Client: The target is a cAMP-binding protein from Bacteroides reticulotermitis.

Target sequence: MDTFNRFMRREEYDVLCAFIKEHGILKEYKKEAYFIAMGAHACKLGIVLKGCFRYYTYDAEGRNSTITYGFVGDVVSSYSCMMMNCPSVVCIDALDDSEVIEITYSQLMELYQEYPQLRAVIAEVLLLQRWKENIEIKSGSLHGRYQSLKERCPRIEQLISQKEIASFLGITPEYFSNLRKKLTLEEAKDIS

Starting nanobody, numbered sequentially: EVQLVESGGGVVQPGGSLRLSCAASGSLSNVVQAAWYRQAPGKQRELVALITQGGGTKSADSVKGRFTISRVNAKDTVYLQMNSLRPEDTALYYCYMVEQEGNSASKYWGQGTLVTVSS

Predicted starting complex, target first:
Amino acid sequence: MDTFNRFMRREEYDVLCAFIKEHGILKEYKKEAYFIAMGAHACKLGIVLKGCFRYYTYDAEGRNSTITYGFVGDVVSSYSCMMMNCPSVVCIDALDDSEVIEITYSQLMELYQEYPQLRAVIAEVLLLQRWKENIEIKSGSLHGRYQSLKERCPRIEQLISQKEIASFLGITPEYFSNLRKKLTLEEAKDIS
Amino acid sequence: EVQLVESGGGVVQPGGSLRLSCAASGSLSNVVQAAWYRQAPGKQRELVALITQGGGTKSADSVKGRFTISRVNAKDTVYLQMNSLRPEDTALYYCYMVEQEGNSASKYWGQGTLVTVSS
């Protein structure tokens, strides 16, 4: 599923990514280390080179509720909070030992000063991504959301636990196990 | 190494009140998040209440209106005022803090203080 390419201007994203790779500093994160904690002021962003990150908040029962992930090649950031100069409303932590090439807010503002339209395009891209994710949650099927996740990261089940994927989908690990079994049987029928 | 020390736990009757407190054993430079978690027998650890450096709070629905988290930034001390206690509030209550120094964050957990609500 192409959840992003129809609405992205790839050239502008490539410019941002190239800038981060050229001017950024490599940082290592042990599993469970925070990229940003809820309540902290974000002052950085980066590209995930290894591992993966989880964006989460807390549900009404006080349990961790996964919002989304940052996989290899993704930009990881509490971006809207950083740009609005307000405390992060989410936690971003490493689900596995991870590496990120990072730039500071000041470096990002230097880039945007040179390329002002890039700032607007990046904001529009993030808005579309949030809108698309909200539609999938509100109107999409569980099967479709799981397939969309696998399209973003085909090796997802090798990188993060089934419990964590179930949390992202908003279901129990038992329900997720049953979903996986059902889809595996359907895939076998399609191949035959 | 900095440790979090909880106090104020104990046994109380239903409808009663307790005030939990948590202090760091040393100086923390920038506590951006503090929280209370609890773990009841046979249950997963869950967030009870969280407070950010800016004073924003978040609480589990089961405790809203009954529990209030607060902090004293100058002393790195966090409180949980627990009112109208119920038997289902019985749990081990853990203090949690996140220190942000530059681009690095450190997590600190307390050992827990037991709260028992029974007649």

Consultant: All structures and effects on binding here come from computation, not measurement.

Client: What does N103G do? In the binder's CDR3, N103 packs against target K44 and hydrogen-bonds to it through the backbone.

Consultant: It is predicted to be beneficial and becomes the baseline. G103 keeps the backbone bond without the packing. Binder Q100 gains hydrogen bonds to the backbone of target F35 and A37, and binder T52 reaches target M38, although framework bonds to target Y58 and G62 are lost. Glycine's flexibility may let the loop settle differently.

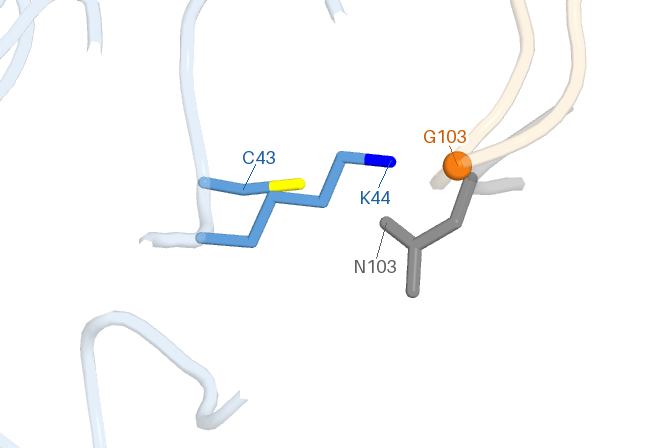
N103G near target C43 and K44, with the old side chain gray, the new one orange and target residues blue. These views use one predicted model apiece and draw its polar contacts as dashes; the description keeps to bonds found in a majority of the models.

Client: And L50E+Q100F? L50 rests on target Y58, while Q100 makes those backbone bonds and touches target I36 and A40.

Consultant: This mutant underperforms badly in silico, with no reliable pose. Phenylalanine cannot replace glutamine's side-chain hydrogen bonds, and glutamate puts charge against an aromatic ring. Either could be responsible.

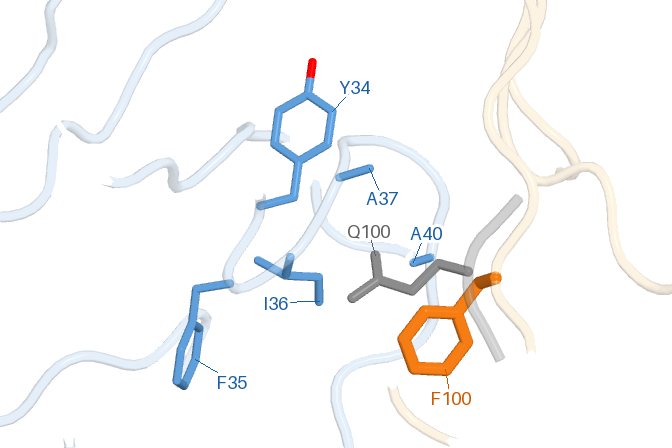
Q100F overlaid on the baseline pose, near target Y34, F35, I36, A37 and A40.

Client: What about G54L, in CDR2? The glycine has no consistent contact with the target.

Consultant: It is a poorer predicted binder. The leucine reaches target P87, so the contacts do not explain the decline.

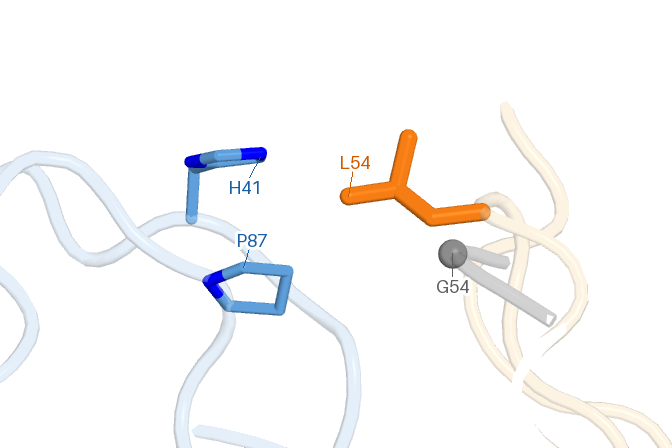
G54L beside target H41 and P87.

Client: How does T52R+V98A fare? T52 lies against target M38 and G39, and V98 against target Y34 and A37.

Consultant: The pair is predicted to be strongly deleterious, and the binder cannot be placed with confidence. Arginine may be too long for a spot so near the target backbone, while alanine offers Y34 less hydrophobic surface.

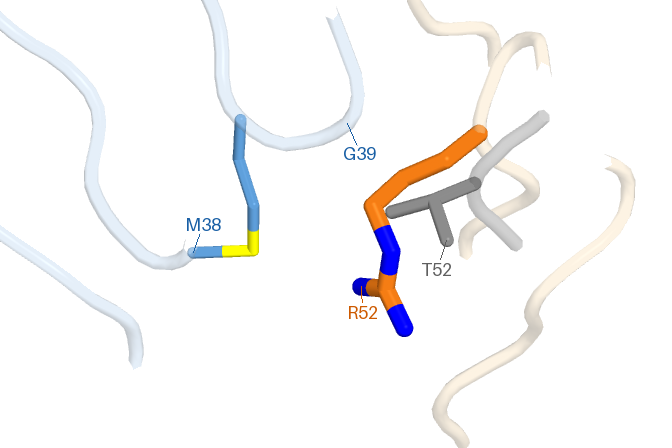
T52R beside target M38 and G39.

Client: Consider Q33I+G54L+S106T+K107H. Q33, in CDR1, hydrogen-bonds to the backbone of target M38. K107 bonds to the backbone of target E32 and leans on target Y34. G54 and S106 make no lasting contact.

Consultant: This mutant outperforms in silico, and all four mutations enter the baseline. The pose shifts: I33 packs against target Y34 and A37, L54 meets target H41, and H107 lies against E32 while keeping the backbone bond. T106 stays unengaged.

Elsewhere, binder V32 moves from target A40 to A37, and binder Q100 now packs on Y34 and bonds to its backbone. Binder K58 leaves target M38, and binder D61 escapes the like charge of target E61. Hydrophobic packing around Y34 plausibly helps, but no single mutation can take the credit. G54L, unfavorable alone, is at least tolerated in this setting.

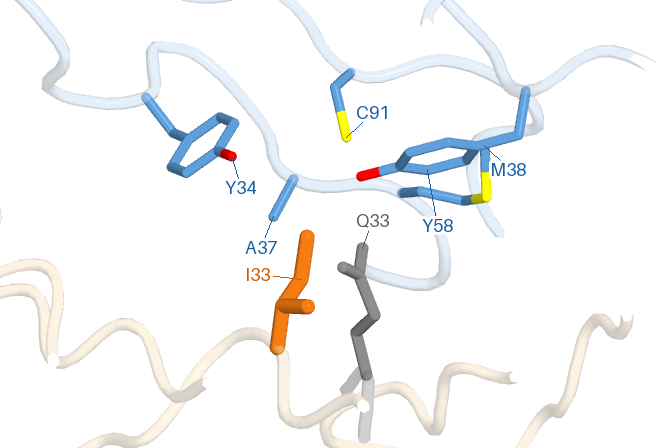
Q33I among target Y34, A37, M38, Y58 and C91.

Client: What happens with T52Y+V98L+Q100Y+H107N? T52 touches target M38 and G39, V98 and Q100 both meet target Y34, and H107 holds target E32.

Consultant: Predicted binding is far poorer, and no dependable pose emerges. Three side chains grow at once, so crowding is a reasonable guess, and glutamine's bond to the Y34 backbone may be missed too.

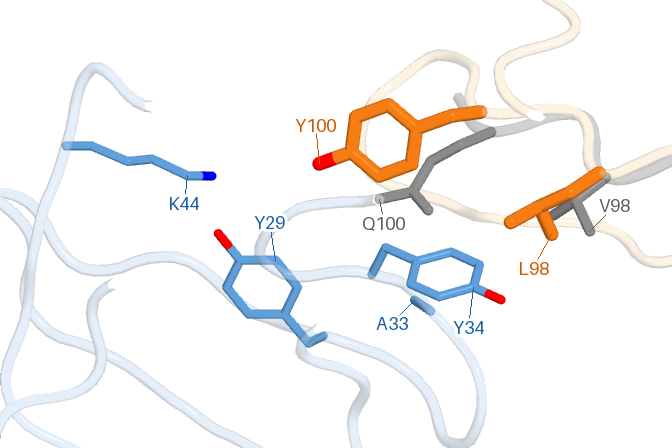
Q100Y and V98L overlaid on the baseline pose, near target Y29, A33, Y34 and K44.

Client: And I33D alone? I33 sits against target Y34 and A37.

Consultant: That is predicted to be highly deleterious, leaving the pose uncertain. Aspartate probably pays heavily for shedding water beside a ring and a methyl group, where isoleucine fits naturally.

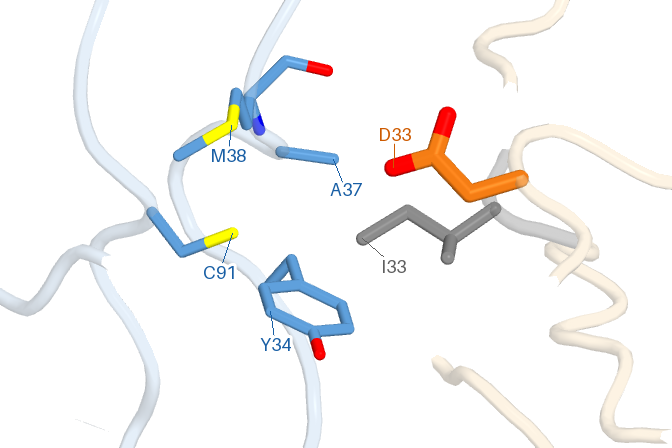
I33D overlaid on the baseline pose, near target Y34, A37, M38 and C91.

Client: What about V32I+S104V? V32 contacts target A37, and S104 only grazes target K30 and A33.

Consultant: Modest as the mutations look, the mutant underperforms severely in silico and has no trustworthy pose. There may be little spare room beside A37, or valine may disturb CDR3. The two effects cannot be separated.

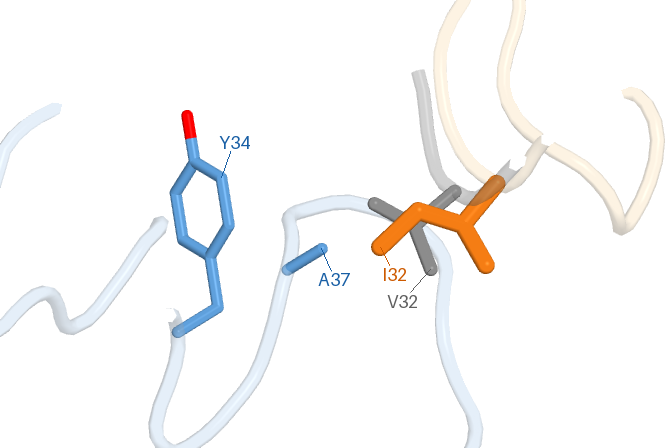
V32I overlaid on the baseline pose, near target Y34 and A37.

Client: How about T52S+G56V, both in CDR2? T52 rests on target M38 and G39, while G56 has no regular partner.

Consultant: This is a better predicted binder, and both mutations join the baseline. S52 gives up M38 but hydrogen-bonds to the backbone of G39. V56 packs against target G39 and P87, and binder K58 regains M38. The smaller serine may position its hydroxyl more easily, while valine adds nonpolar contact where glycine offered none.

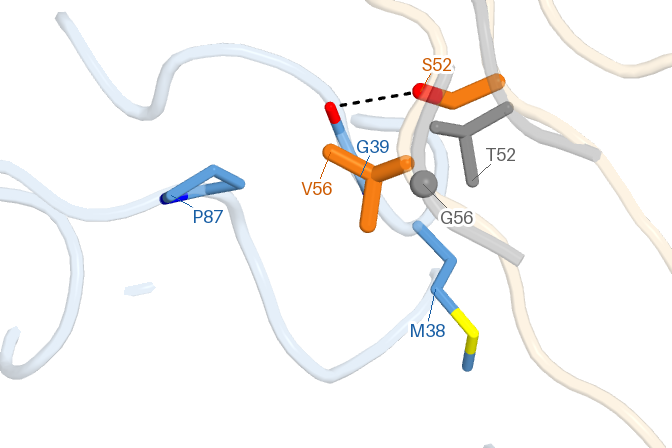
T52S and G56V beside target M38, G39 and P87.

Client: Take S52N+L54S+V98I+G103R. S52 bonds to target G39, L54 covers target A40 and H41, and V98 touches target Y34. G103 now shares a backbone hydrogen bond with target K30.

Consultant: The combination is predicted to be very deleterious, with no convincing placement. Serine would sacrifice leucine's packing, and arginine would bring bulk and positive charge near target lysines, but any of the four could contribute.

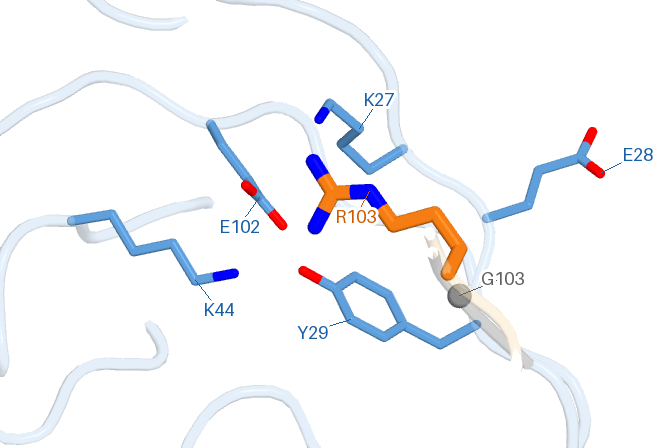
G103R overlaid on the baseline pose, near target K27, E28, Y29, K44 and E102.

Client: What of L54G+K58H+G103N+H107K? L54 contacts target A40 and H41, and K58 target M38 and Y58. G103 and H107 bond to the backbone of target K30 and E32, respectively.

Consultant: It underperforms by a wide margin in silico. K107 forms a salt bridge with E32, and N103 keeps the K30 bond and adds packing. However, G54 merely brushes target G39, H58 retains only Y58, and binder S52 loses its bond to G39. A loosened CDR2 may outweigh the added contacts.

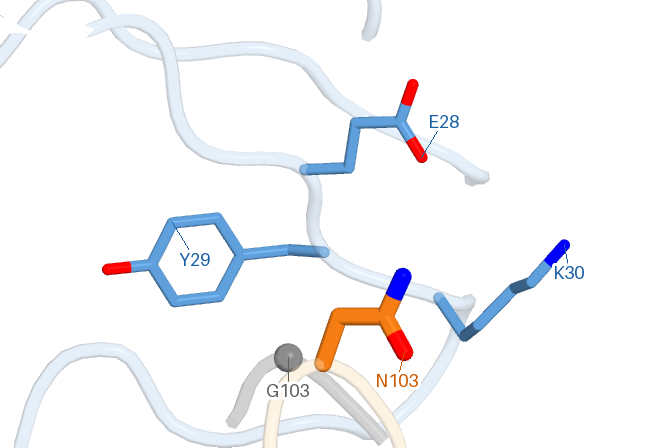
G103N beside target E28, Y29 and K30.

Client: And I33L+L50E? I33 packs against target Y34 and A37, and L50 against target M38 and Y58.

Consultant: This is a much poorer predicted binder, without a credible pose. Both mutants carrying L50E fare this way, which suggests charge is unwelcome between methionine and tyrosine. It never appears alone, though, and leucine's different branching at 33 could matter.

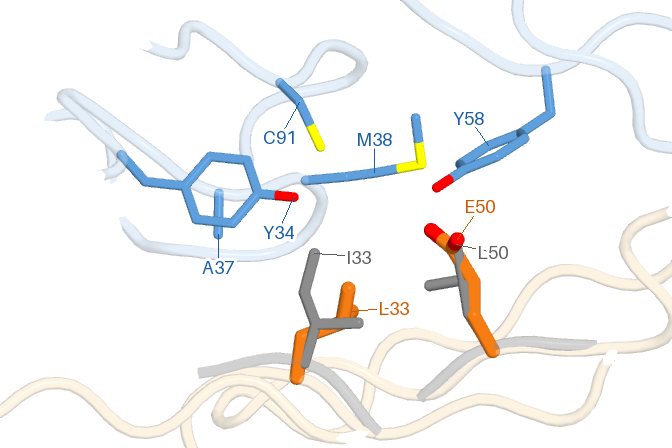
L50E and I33L overlaid on the baseline pose, near target Y34, A37, M38, Y58 and C91.

Client: What does S104D do? The serine makes only glancing contact with target K30 and A33.

Consultant: The predicted effect is strongly deleterious. The binder adopts a different pose, where D104 forms salt bridges with target K27 and K44 but also approaches the negative charge of target E102. Those bridges apparently do not make up for the repulsion or the altered fit.

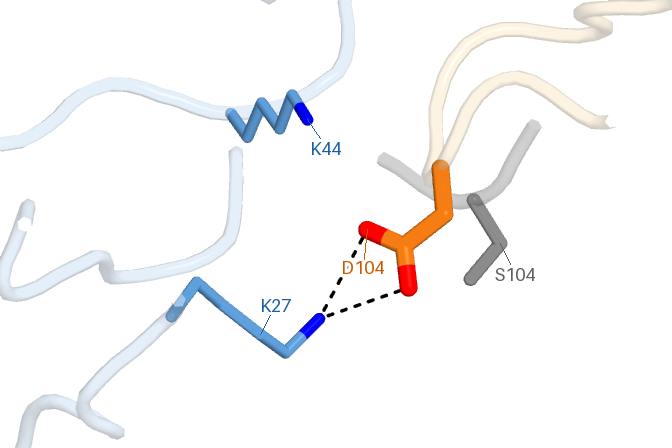
S104D near target K27 and K44, with the previous binder overlaid on the new pose.

Client: How does S52T+L54T+K58H+S104V do? S52 bonds to target G39, L54 meets target A40 and H41, K58 spans target M38 and Y58, and S104 skims target K30 and A33.

Consultant: It underperforms in silico. T52 packs on M38 and G39 without the hydrogen bond, which T54 now makes in place of leucine's packing. H58 loses M38, and V104 remains peripheral. Reduced hydrophobic contact at 54 and 58 is a plausible cause.

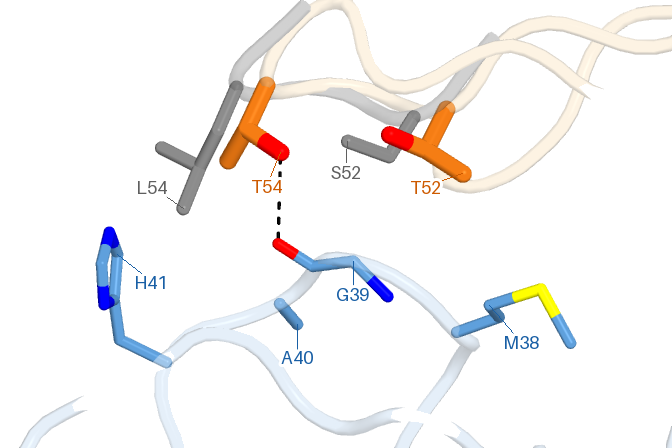
S52T and L54T beside target M38, G39, A40 and H41.

Client: Consider I33Y+S52M+V56A+A105V. I33 touches target Y34 and A37, S52 bonds to target G39, V56 lies on G39 and target P87, and A105 on target A33.

Consultant: Predicted binding is much poorer, and the pose is unresolved. Tyrosine, methionine and valine could each crowd their sites. Methionine also lacks serine's hydroxyl, and alanine at 56 would have less reach toward P87.

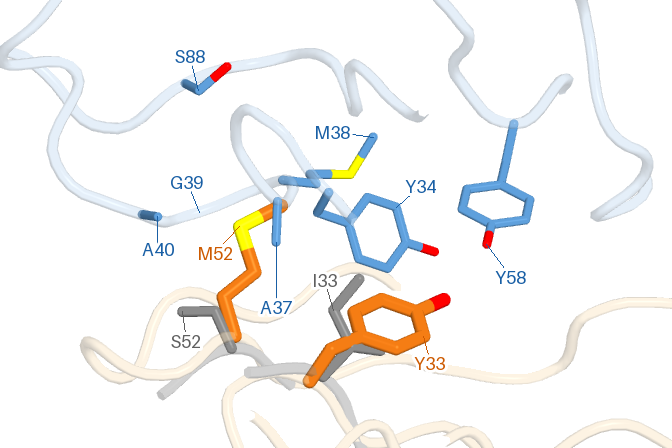
I33Y and S52M overlaid on the baseline pose, near target Y34, A37, M38, G39, A40 and Y58.

Client: And G103A+H107K? G103 bonds to the backbone of target K30, while H107 packs against target E32 and bonds to its backbone.

Consultant: The pair is predicted to be heavily deleterious. A103 keeps the K30 bond and touches target E28. K107 trades the backbone bond for a salt bridge with E32, and binder I33 loses target Y34. Either mutation might tilt the binder away from that hydrophobic contact.

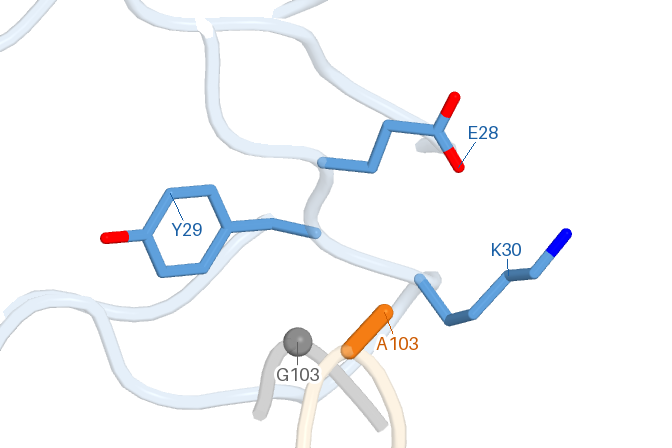
G103A beside target E28, Y29 and K30.

Client: Which design comes out best overall?

Consultant: The one carrying Q33I+T52S+G54L+G56V+N103G+S106T+K107H. It is a far better predicted binder than the starting nanobody, with a confidently modelled interface.

Its sequence: EVQLVESGGGVVQPGGSLRLSCAASGSLSNVVIAAWYRQAPGKQRELVALISQLGVTKSADSVKGRFTISRVNAKDTVYLQMNSLRPEDTALYYCYMVEQEGGSATHYWGQGTLVTVSS

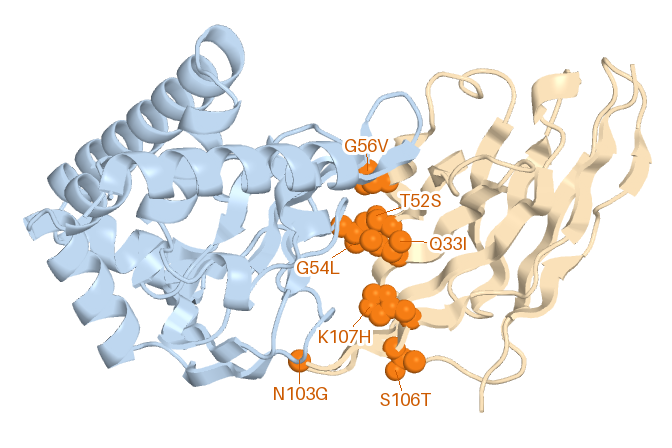
The final complex, with the target pale blue, the binder pale orange and side chains that differ from the start as orange spheres.

Client: So what does this target want from a binder?

Consultant: The predictions favor compact hydrophobic side chains around target Y34 and A37, supplied by binder V32, I33 and V98. Binder L47, L50 and K58 pack around target Y58, which also hydrogen-bonds to binder Y37. In CDR2, they favor a small hydroxyl at 52 for the backbone of target G39, alongside nonpolar L54 and V56 covering target A40, H41 and P87.

The target's exposed backbone matters throughout. Binder Q100 bonds to it at Y34, H107 at E32 and flexible G103 at K30, while the binder's framework backbone pairs with target A60 and G62.

The predictions argue against aspartate at binder positions 33 and 104. Less certainly, since these mutations come in combinations, they disfavor charge at 50, bulk at 52 or 103, and aromatics at 100. New salt bridges are no reason to give up the existing fit: every mutant here that gains one is a poorer predicted binder.